Fitting a nanobody to an acidic, partly aromatic site

Acidic side chains are costly to bury unless they find a partner, while aromatic and aliphatic ones favor close, nonpolar company. This site mixes both across helices, strands and loops, so a binder must satisfy them side by side. It belongs to a regulator of ribonuclease activity B domain-containing protein from Balneolales, and the sequence may cover just one domain.

Target: MKAINDKGFYPDFGYRPAEPERPIVFYIELYEESSAYYLAARLQKEHWEVNVMPAGSCWILLAHALASPDQQTISDLCDYLSDLSEFYGGSFKRWELNSLS

Starting nanobody (VHH): QVQLVESGGGLVRPGGSLRLSCAASGSIIFILLMGWYRQAPGKQRELVARIYDDGTTKYADSVKGRFTISRDNAKNAVYLQMNSLKPEDTAVYYCNALIYGGAWEAYWGQGTQVTVSS

Predicted starting complex, target first:
């Protein structure tokens, strides 16, 4: 899995006109199963769709949300998920825009 | 529709204090975070302070110990107490909020000028 926490996948869109909301998926790695499910429960209460899957010696949490794809929205979401992941003993890895379908 | 309204900027001497306020109004389901950014002429906009819905805070290193962010969830408001102001703090200060209203979206206030000069 590609771990991208920097400017490359943080929204470096420059100035952009308003765009329709897009599905976005965020990838979080956790090192204990209980941490993954506690974080998942927390996020589900905050309007996220969440999946947790084992990945060798860790757990991957996928957080799905509908969001404006502008730079500040993505940056704020990434910063929040990074801070929250650290609190639960994990690490924010990356995000992707999903196609609308 | 969401609107952020800032107040509290002004002119102050070095060592002085100001308190900024920002309130969100409109169609709001949940405010995940509120915060303050600032932009000085010729510089990039930078984070000053941020507070999450659970009260957790973050500060830029340059303002730690001098600035305090707080939040009133009942009023959908955020405050920035700025103490021991320095000329380097001179900037336009922008309120921002990340709000869920069916999708996540960041909002900005119009900005308020803070000028610190001797």
């Amino acid at each position: 899995m590609k771990a991208i926490n920097d400017k490359g996948f943080y929204p470096d869109f420059g100035y952009r006109p308003a765009e329709p909301e897009r599905p976005i998926v965020f990838y979080i790695e956790l090192y204990e199963e209980s941490s993954a499910y506690y974080l998942a429960a927390r996020l589900q209460k905050e309007h996220w769709e969440v999946n947790v899957m084992p990945a060798g010696s860790c757990w991957i949490l996928l957080a799905h949300a509908l969001a404006s794809p502008d730079q500040q929205t993505i940056s704020d979401l990434c910063d929040y998920l990074s801070d929250l992941s650290e609190f639960y003993g994990g690490s924010f890895k990356r995000w992707e825009l999903n196609s609308l379908s | 529709q969401v609107q952020l309204v800032e107040s509290g900027g002004g002119l102050v001497r070095p060592g002085g204090s100001l308190r900024l306020s920002c309130a969100a109004s409109g169609s709001i389901i949940f405010i995940l975070l509120m915060g303050w950014y600032r932009q000085a002429p010729g510089k990039q906009r930078e984070l000053v302070a941020r507070i999450y819905d659970d009260g957790t805070t973050k500060y830029a290193d340059s303002v730690k110990g001098r600035f305090t962010i707080s939040r009133d969830n009942a009023k959908n408001a955020v405050y920035l107490q700025m103490n021991s102001l320095k000329p380097e703090d001179t900037a336009v200060y922008y309120c921002n909020a990340l709000i869920y209203g069916g999708a996540w979206e960041a909002y900005w206030g119009q900005g308020t000028q803070v000028t610190v000069s001797s």

All structures and binding effects here are computed predictions, not laboratory measurements. Residues are numbered sequentially along each chain, not by an antibody scheme. Each design edits the template, meaning the best design so far, and is compared with it. Edited positions always belong to the binder.

Design 1 is Y100R, in CDR3, where the tyrosine rests against target H47. Is predicted binding lost with this edit?

Result: Yes, it declines, and Y100 stays. Arginine hydrogen-bonds to the backbone of H47, but binder L33 and Y37 lose their contacts with target D76 and Q72. The new bond, even with some added packing elsewhere, seems a poor trade for an aromatic ring against the histidine.

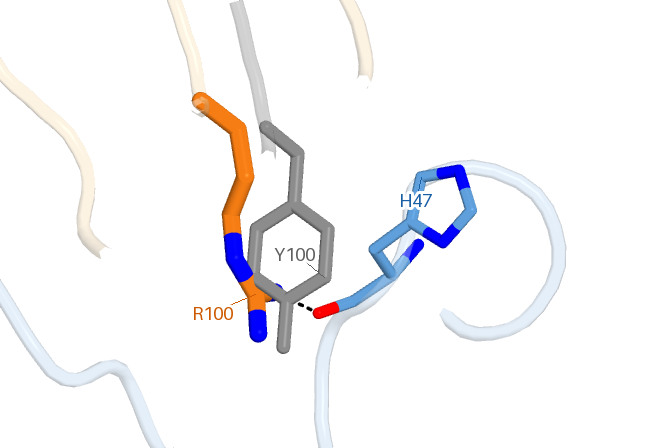
Y100R beside target H47, with the old side chain gray, the new one orange and target residues blue. Only one of the repeated predictions is pictured each time, with dashes for its possible hydrogen bonds; the text goes by what most predictions agree on, which may be fewer bonds.

Design 2 is I29L, in CDR1, where the isoleucine only grazes target H47. Would this make the modelled binding worse or better?

Result: Neither, so the template keeps I29. Leucine makes no lasting contact with the target. Exchanging similar hydrocarbon side chains at the rim probably changes little.

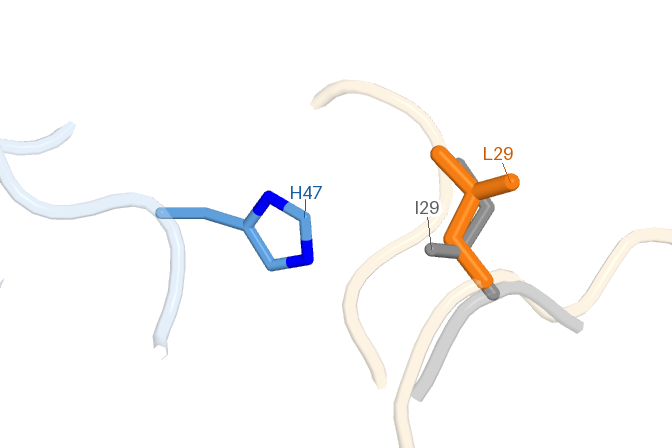
I29L near target H47.

Design 3 is A106S, in CDR3. The alanine lies against target Q72 and T73, and its backbone hydrogen-bonds to T73. Is the variant predicted to bind less or more avidly than the template?

Result: About equally, and the edit is not kept. Serine preserves those contacts and adds a hydrogen bond to target D76. That bond may only repay the cost of taking the hydroxyl out of water.

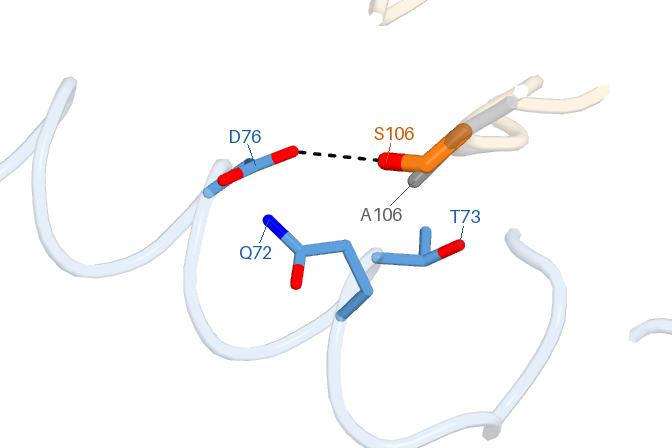
A106S with target Q72, T73 and D76.

Design 4 is L33M, in CDR1, where the leucine leans on target D76. Does predicted binding fall with this edit?

Result: No, it is preserved, and the template is unchanged. Methionine also leans on D76, although the hydrogen bond from binder Y37 to target Q72 disappears. The two flexible nonpolar side chains appear to do much the same job.

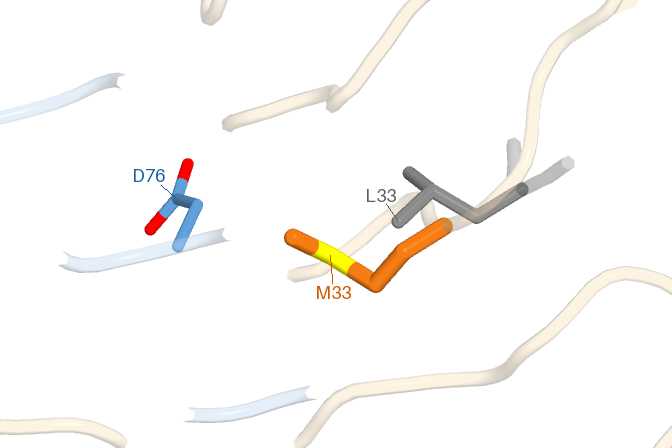
L33M beside target D76.

Design 5 is L33F, replacing the same leucine next to target D76. Would the model expect worse or better binding?

Result: Better, and L33F enters the template. Phenylalanine keeps the D76 contact, and binder I29 and F30 now settle against target H47. Binder Y37 loses its bond to target Q72, and binder R50 its salt bridge to target D79. The larger, stiffer ring may seat CDR1 more snugly, outweighing those polar losses.

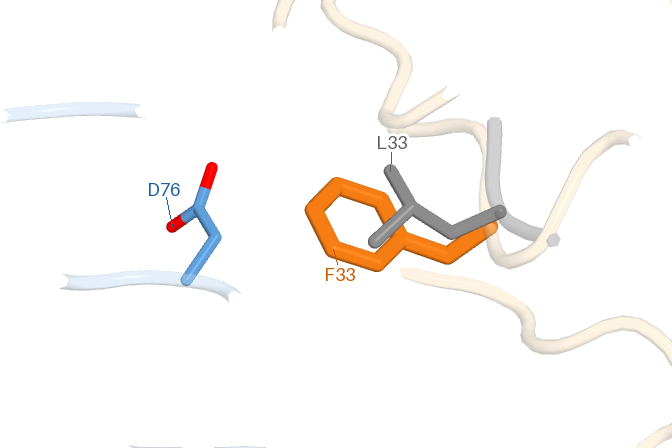
L33F beside target D76.

Design 6 is I29N, at an isoleucine that now sits against target H47. Is this variant expected to bind less or more avidly?

Result: Far less avidly, so I29 stays. Asparagine hardly reaches H47, and the binder moves on the target. Gains elsewhere, including a hydrogen bond from binder N96 to target D76, do not compensate. A short polar side chain may fail to support this part of CDR1.

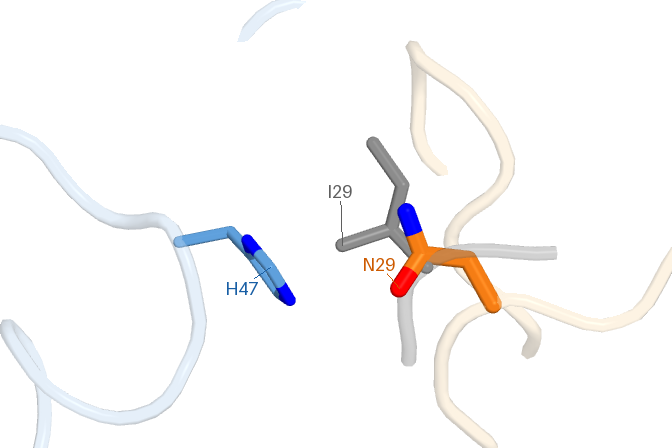
I29N near target H47.

Design 7 is K58H, in CDR2, where the lysine forms a salt bridge with target D83. Is binding lost in the prediction?

Result: No, it is preserved, though the template retains K58. Histidine finds no consistent partner on the target. The salt bridge is apparently dispensable, as charge pairs exposed to water often are.

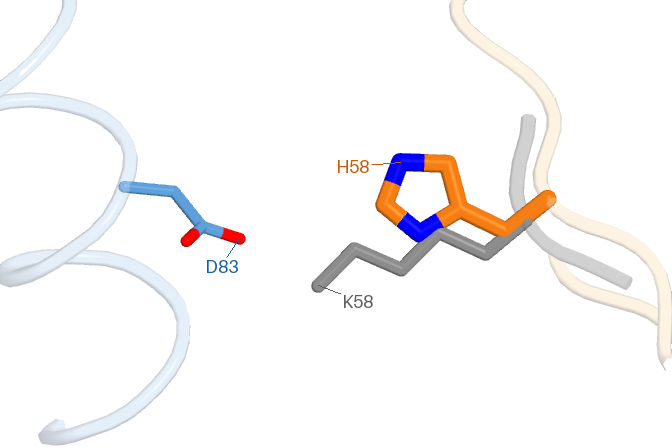
K58H near target D83.

Design 8 is L32F, in CDR1, where the leucine nestles against target Y80. Would this make predicted binding worse or better?

Result: Much worse, and L32 stays. The model cannot place this binder on the target with confidence, so its contacts cannot be interpreted. The ring may be too bulky for the space beside Y80, but that is conjecture.

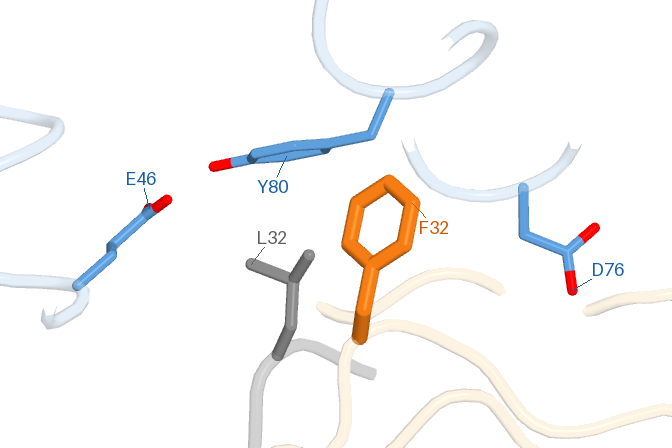
L32F with target E46, D76 and Y80.

Design 9 is E105R, in CDR3, where the glutamate lies against target S68. Does the model have it binding less or more avidly than the template?

Result: More avidly, and E105R joins L33F in the template. Arginine keeps the S68 contact, adds a hydrogen bond to it, and forms a salt bridge with target E21. With target E19 and D70 also nearby, replacing a negative charge with a positive one probably turns repulsion into attraction.

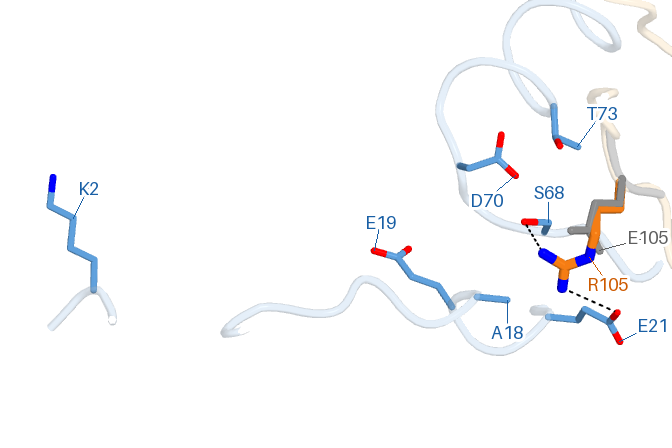
E105R among target residues including E19, E21, S68 and D70.

Design 10 is I29T, again at the CDR1 isoleucine touching target H47. Is predicted binding lost with this edit?

Result: Yes, it declines, and the edit is dropped. Threonine still touches H47, so the contacts do not explain the decline. Like asparagine, it is short and polar, and may offer the loop too little nonpolar surface.

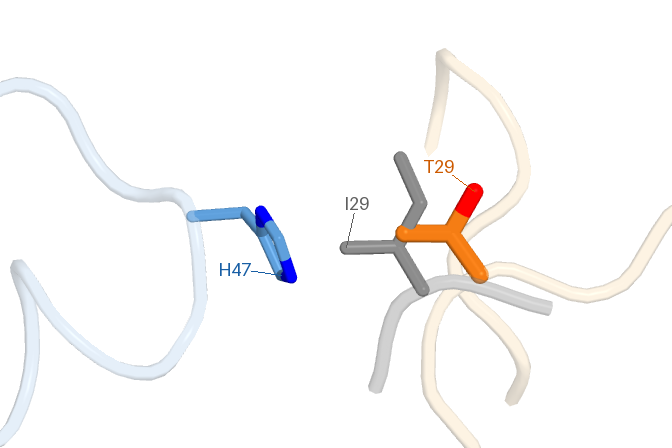
I29T beside target H47.

Design 11 is F30Y/F33M, both in CDR1. F30 lies against target E46 and H47, and F33 against target D76. Would the pair make modelled binding worse or better?

Result: Worse, and both phenylalanines stay. Tyrosine only skims E46 and H47, while methionine still meets D76. Binder R50 trades its salt bridge with target D76 for one with D79, and binder D53 comes near the like charge of target E46. Binder I29 and W104 lose touch with target H47 and W48, respectively. This partly resembles the interface before L33F, but the effects of the two edits cannot be separated.

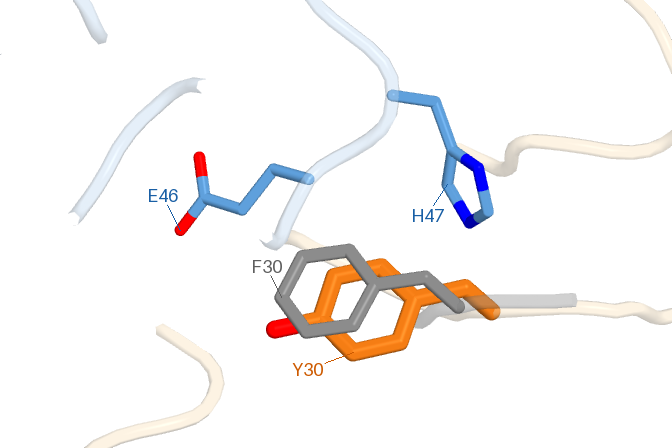
F30Y beside target E46 and H47.

Design 12 is I29K, a charged replacement for the isoleucine against target H47. Is it predicted to bind less or more avidly?

Result: About equally, and the template keeps I29. Lysine makes only glancing contact with H47, so that contact is evidently not essential. Its long hydrocarbon stem may stand in for isoleucine or leucine, with the charge left in water, in a way asparagine and threonine cannot.

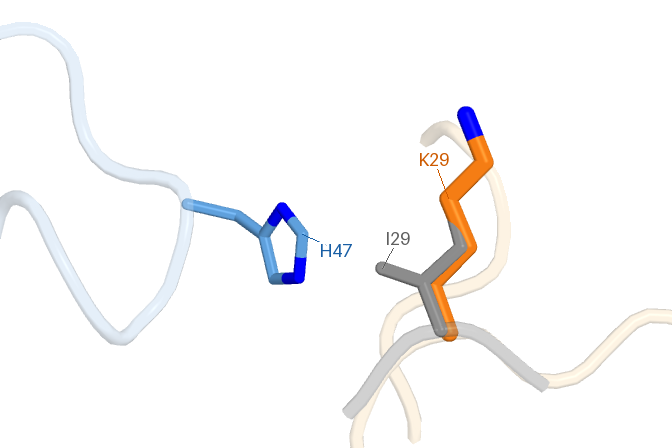
I29K near target H47.

Design 13 is R105K. This CDR3 arginine pairs with target E21, and both touches and hydrogen-bonds to target S68. Does predicted binding drop?

Result: No, it is preserved, and R105 remains. Lysine stays against S68 without the hydrogen bond and pairs with target D70 instead. This suggests that charge matters more here than any particular partner.

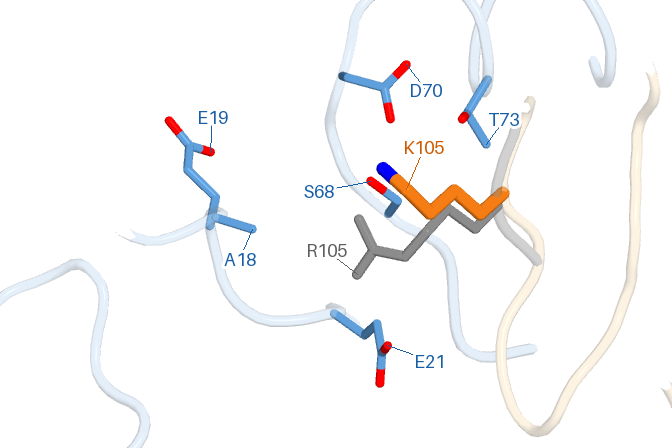
R105K among target residues including E21, S68 and D70.

Design 14 is F33H/R50N. Both old residues engage target D76, F33 from CDR1 by close contact and R50 from CDR2 by a salt bridge. Would the computed binding be worse or better?

Result: Worse, and neither edit is kept. Histidine hydrogen-bonds to D76, while asparagine has no stable target contact. That bond may not replace both a nonpolar ring and a counter-charge, although either edit could be responsible.

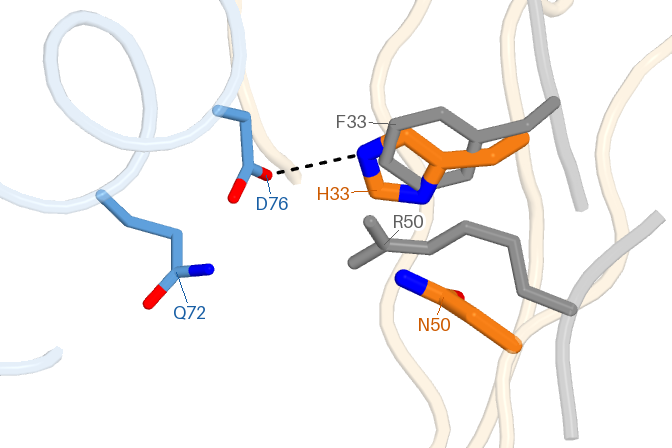
F33H/R50N with target Q72 and D76.

Design 15 is F30L, at the CDR1 ring that lies against target E46 and H47. Is this variant expected to bind less or more avidly?

Result: Far less avidly, so F30 stays. Leucine still touches both residues, but binder W104 loses contact with target W48. The contacts explain so large a drop only in part. The broad, flat ring may help organize neighboring side chains.

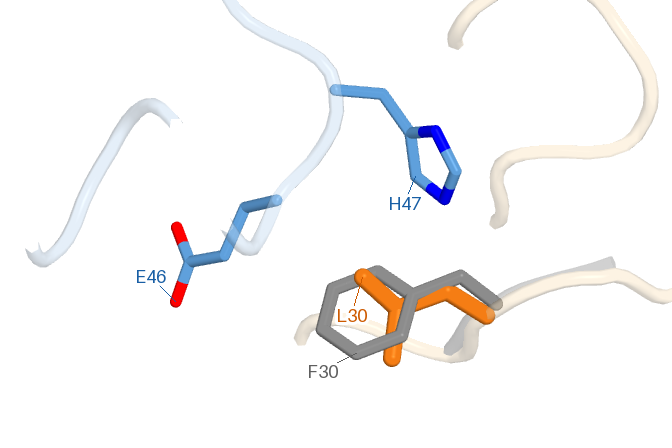
F30L beside target E46 and H47, with the old binder laid onto the new pose.

Design 16 is L32H/L98S. L32 in CDR1 touches target Y80, and L98 in CDR3 touches target D76 and L77. Is predicted binding lost with this pair?

Result: Yes, it declines sharply, and both leucines stay. Histidine contacts target W48 and Y80, but serine scarcely reaches L77. Making both positions polar probably weakens a hydrophobic patch, though the share of each edit is unknown.

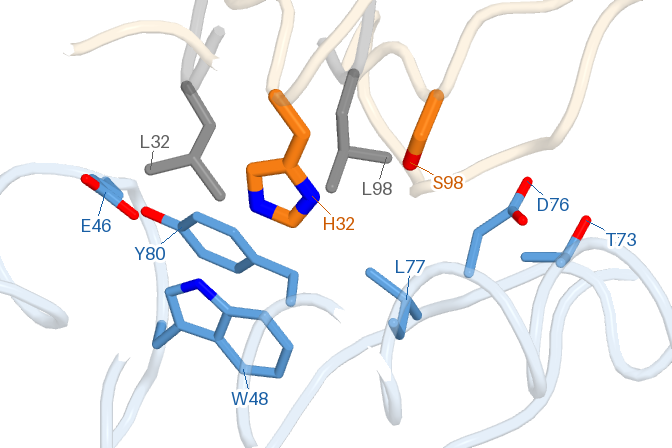
L32H/L98S among target residues including W48, D76, L77 and Y80.

Design 17 is W104I, in CDR3. The tryptophan lies against target W48, A67 and L77, and its backbone hydrogen-bonds to the backbones of target L66 and S68. Would this make predicted binding worse or better?

Result: Much worse, and W104 stays. Isoleucine touches W48, A65 and L77 and keeps the backbone bond to L66, but not the one to S68. The binder repositions, and its R105 loses hold of S68 too. The large indole probably fills a hydrophobic hollow and keeps CDR3 aligned with the target strand.

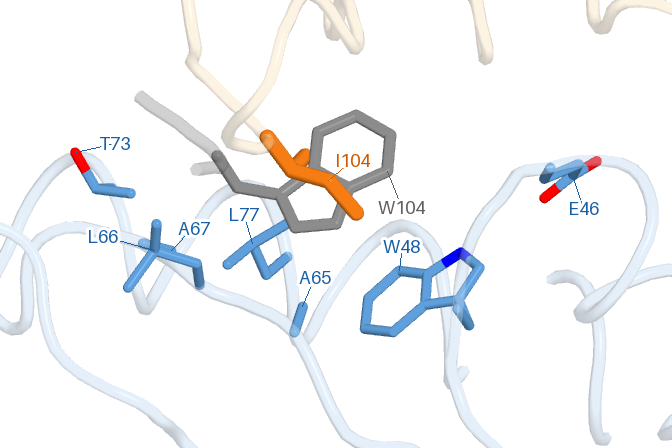
W104I among target residues including W48, A65, L66, A67 and L77.

Design 18 is L32I/G102L. L32 in CDR1 rests on target Y80, while G102 in CDR3 just brushes target L66. Is the variant predicted to bind less or more avidly?

Result: Far less avidly, and the template is unchanged. Both new residues make much the same contacts as the old, and binder A103 gains one with target A67, so the contacts do not explain the loss. Isoleucine's branching may fit poorly, or the CDR3 turn may need glycine's flexibility.

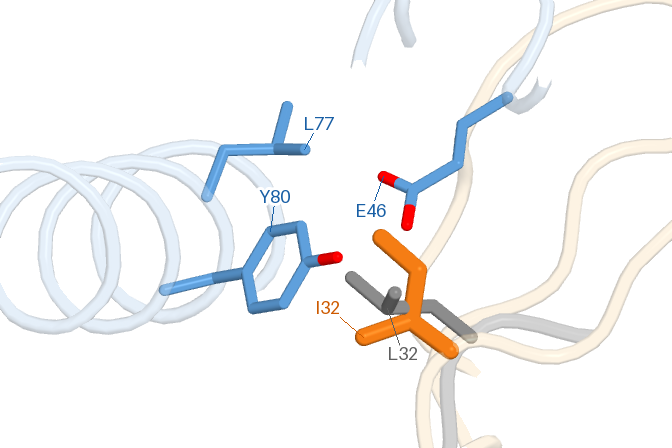
L32I with target E46, L77 and Y80.

Design 19 is I29K/A106N. I29 in CDR1 touches target H47. A106 in CDR3 touches target Q72 and T73, with a backbone hydrogen bond to T73. Is predicted binding lost with this pair?

Result: No, it is gained, and both edits enter the template. Lysine only grazes H47. Asparagine keeps the Q72 contact and the backbone bond, and its side chain hydrogen-bonds to target T73 and D76. Since I29K alone made little difference to the same template, A106N is the likely source of the gain. Its amide can link both partners, whereas the side chain of serine bonded only to D76.

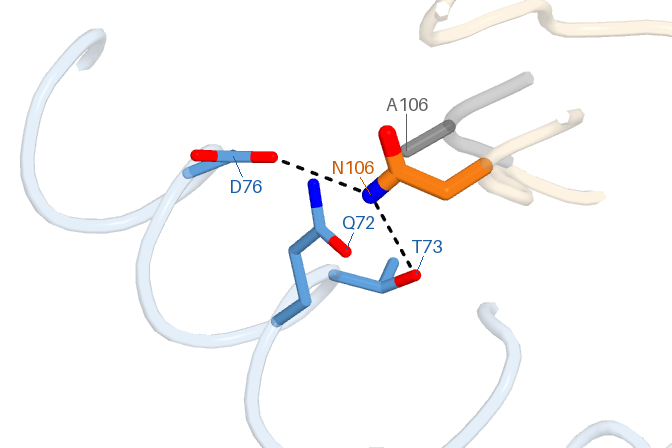
A106N with target Q72, T73 and D76.

That design is the best overall. It carries I29K/L33F/E105R/A106N, its modelled interface is confident, and it is predicted to bind far better than the starting nanobody.

Final nanobody: QVQLVESGGGLVRPGGSLRLSCAASGSIKFILFMGWYRQAPGKQRELVARIYDDGTTKYADSVKGRFTISRDNAKNAVYLQMNSLKPEDTAVYYCNALIYGGAWRNYWGQGTQVTVSS

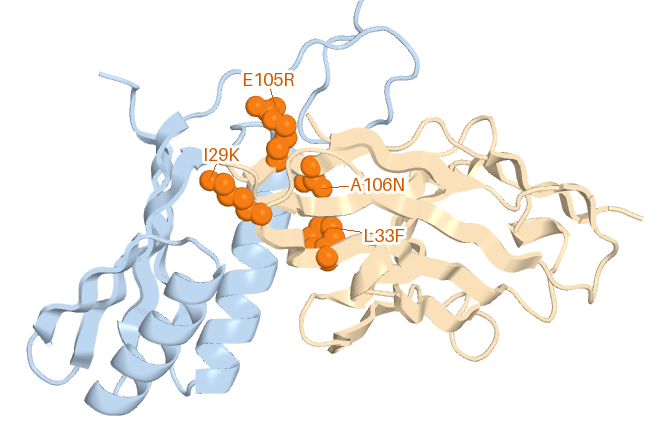
The whole final complex, with the target pale blue, the binder pale orange and the side chains that differ from the start as orange spheres.

The predictions favor a nonpolar, largely aromatic core. Binder W104 lies against target W48, A67 and L77 while its backbone pairs with L66 and S68. Phenylalanine suits binder positions 30 and 33, beside target E46 and D76, and tyrosine suits position 100, beside target H47. Leucine is the safest choice at 32, against target Y80, and at 98, against target L77, although 98 was only changed in a pair.

Around that core, the predictions favor a positive charge at binder position 105, facing the acidic patch of target E21 and D70, and probably asparagine at 106, bonding to target T73 and D76. Binder R50 and G102 are prudent to keep, though neither was tested alone. Position 58 can give up its salt bridge, and position 29 tolerates isoleucine, leucine or lysine.

They disfavor swapping the rings at 30, 100 or 104 for the non-aromatic residues tried, phenylalanine at 32, short polar residues at 29, and an acidic residue at 105. An extra hydrogen bond does not by itself promise better predicted binding, and seems most useful when the surrounding packing stays intact.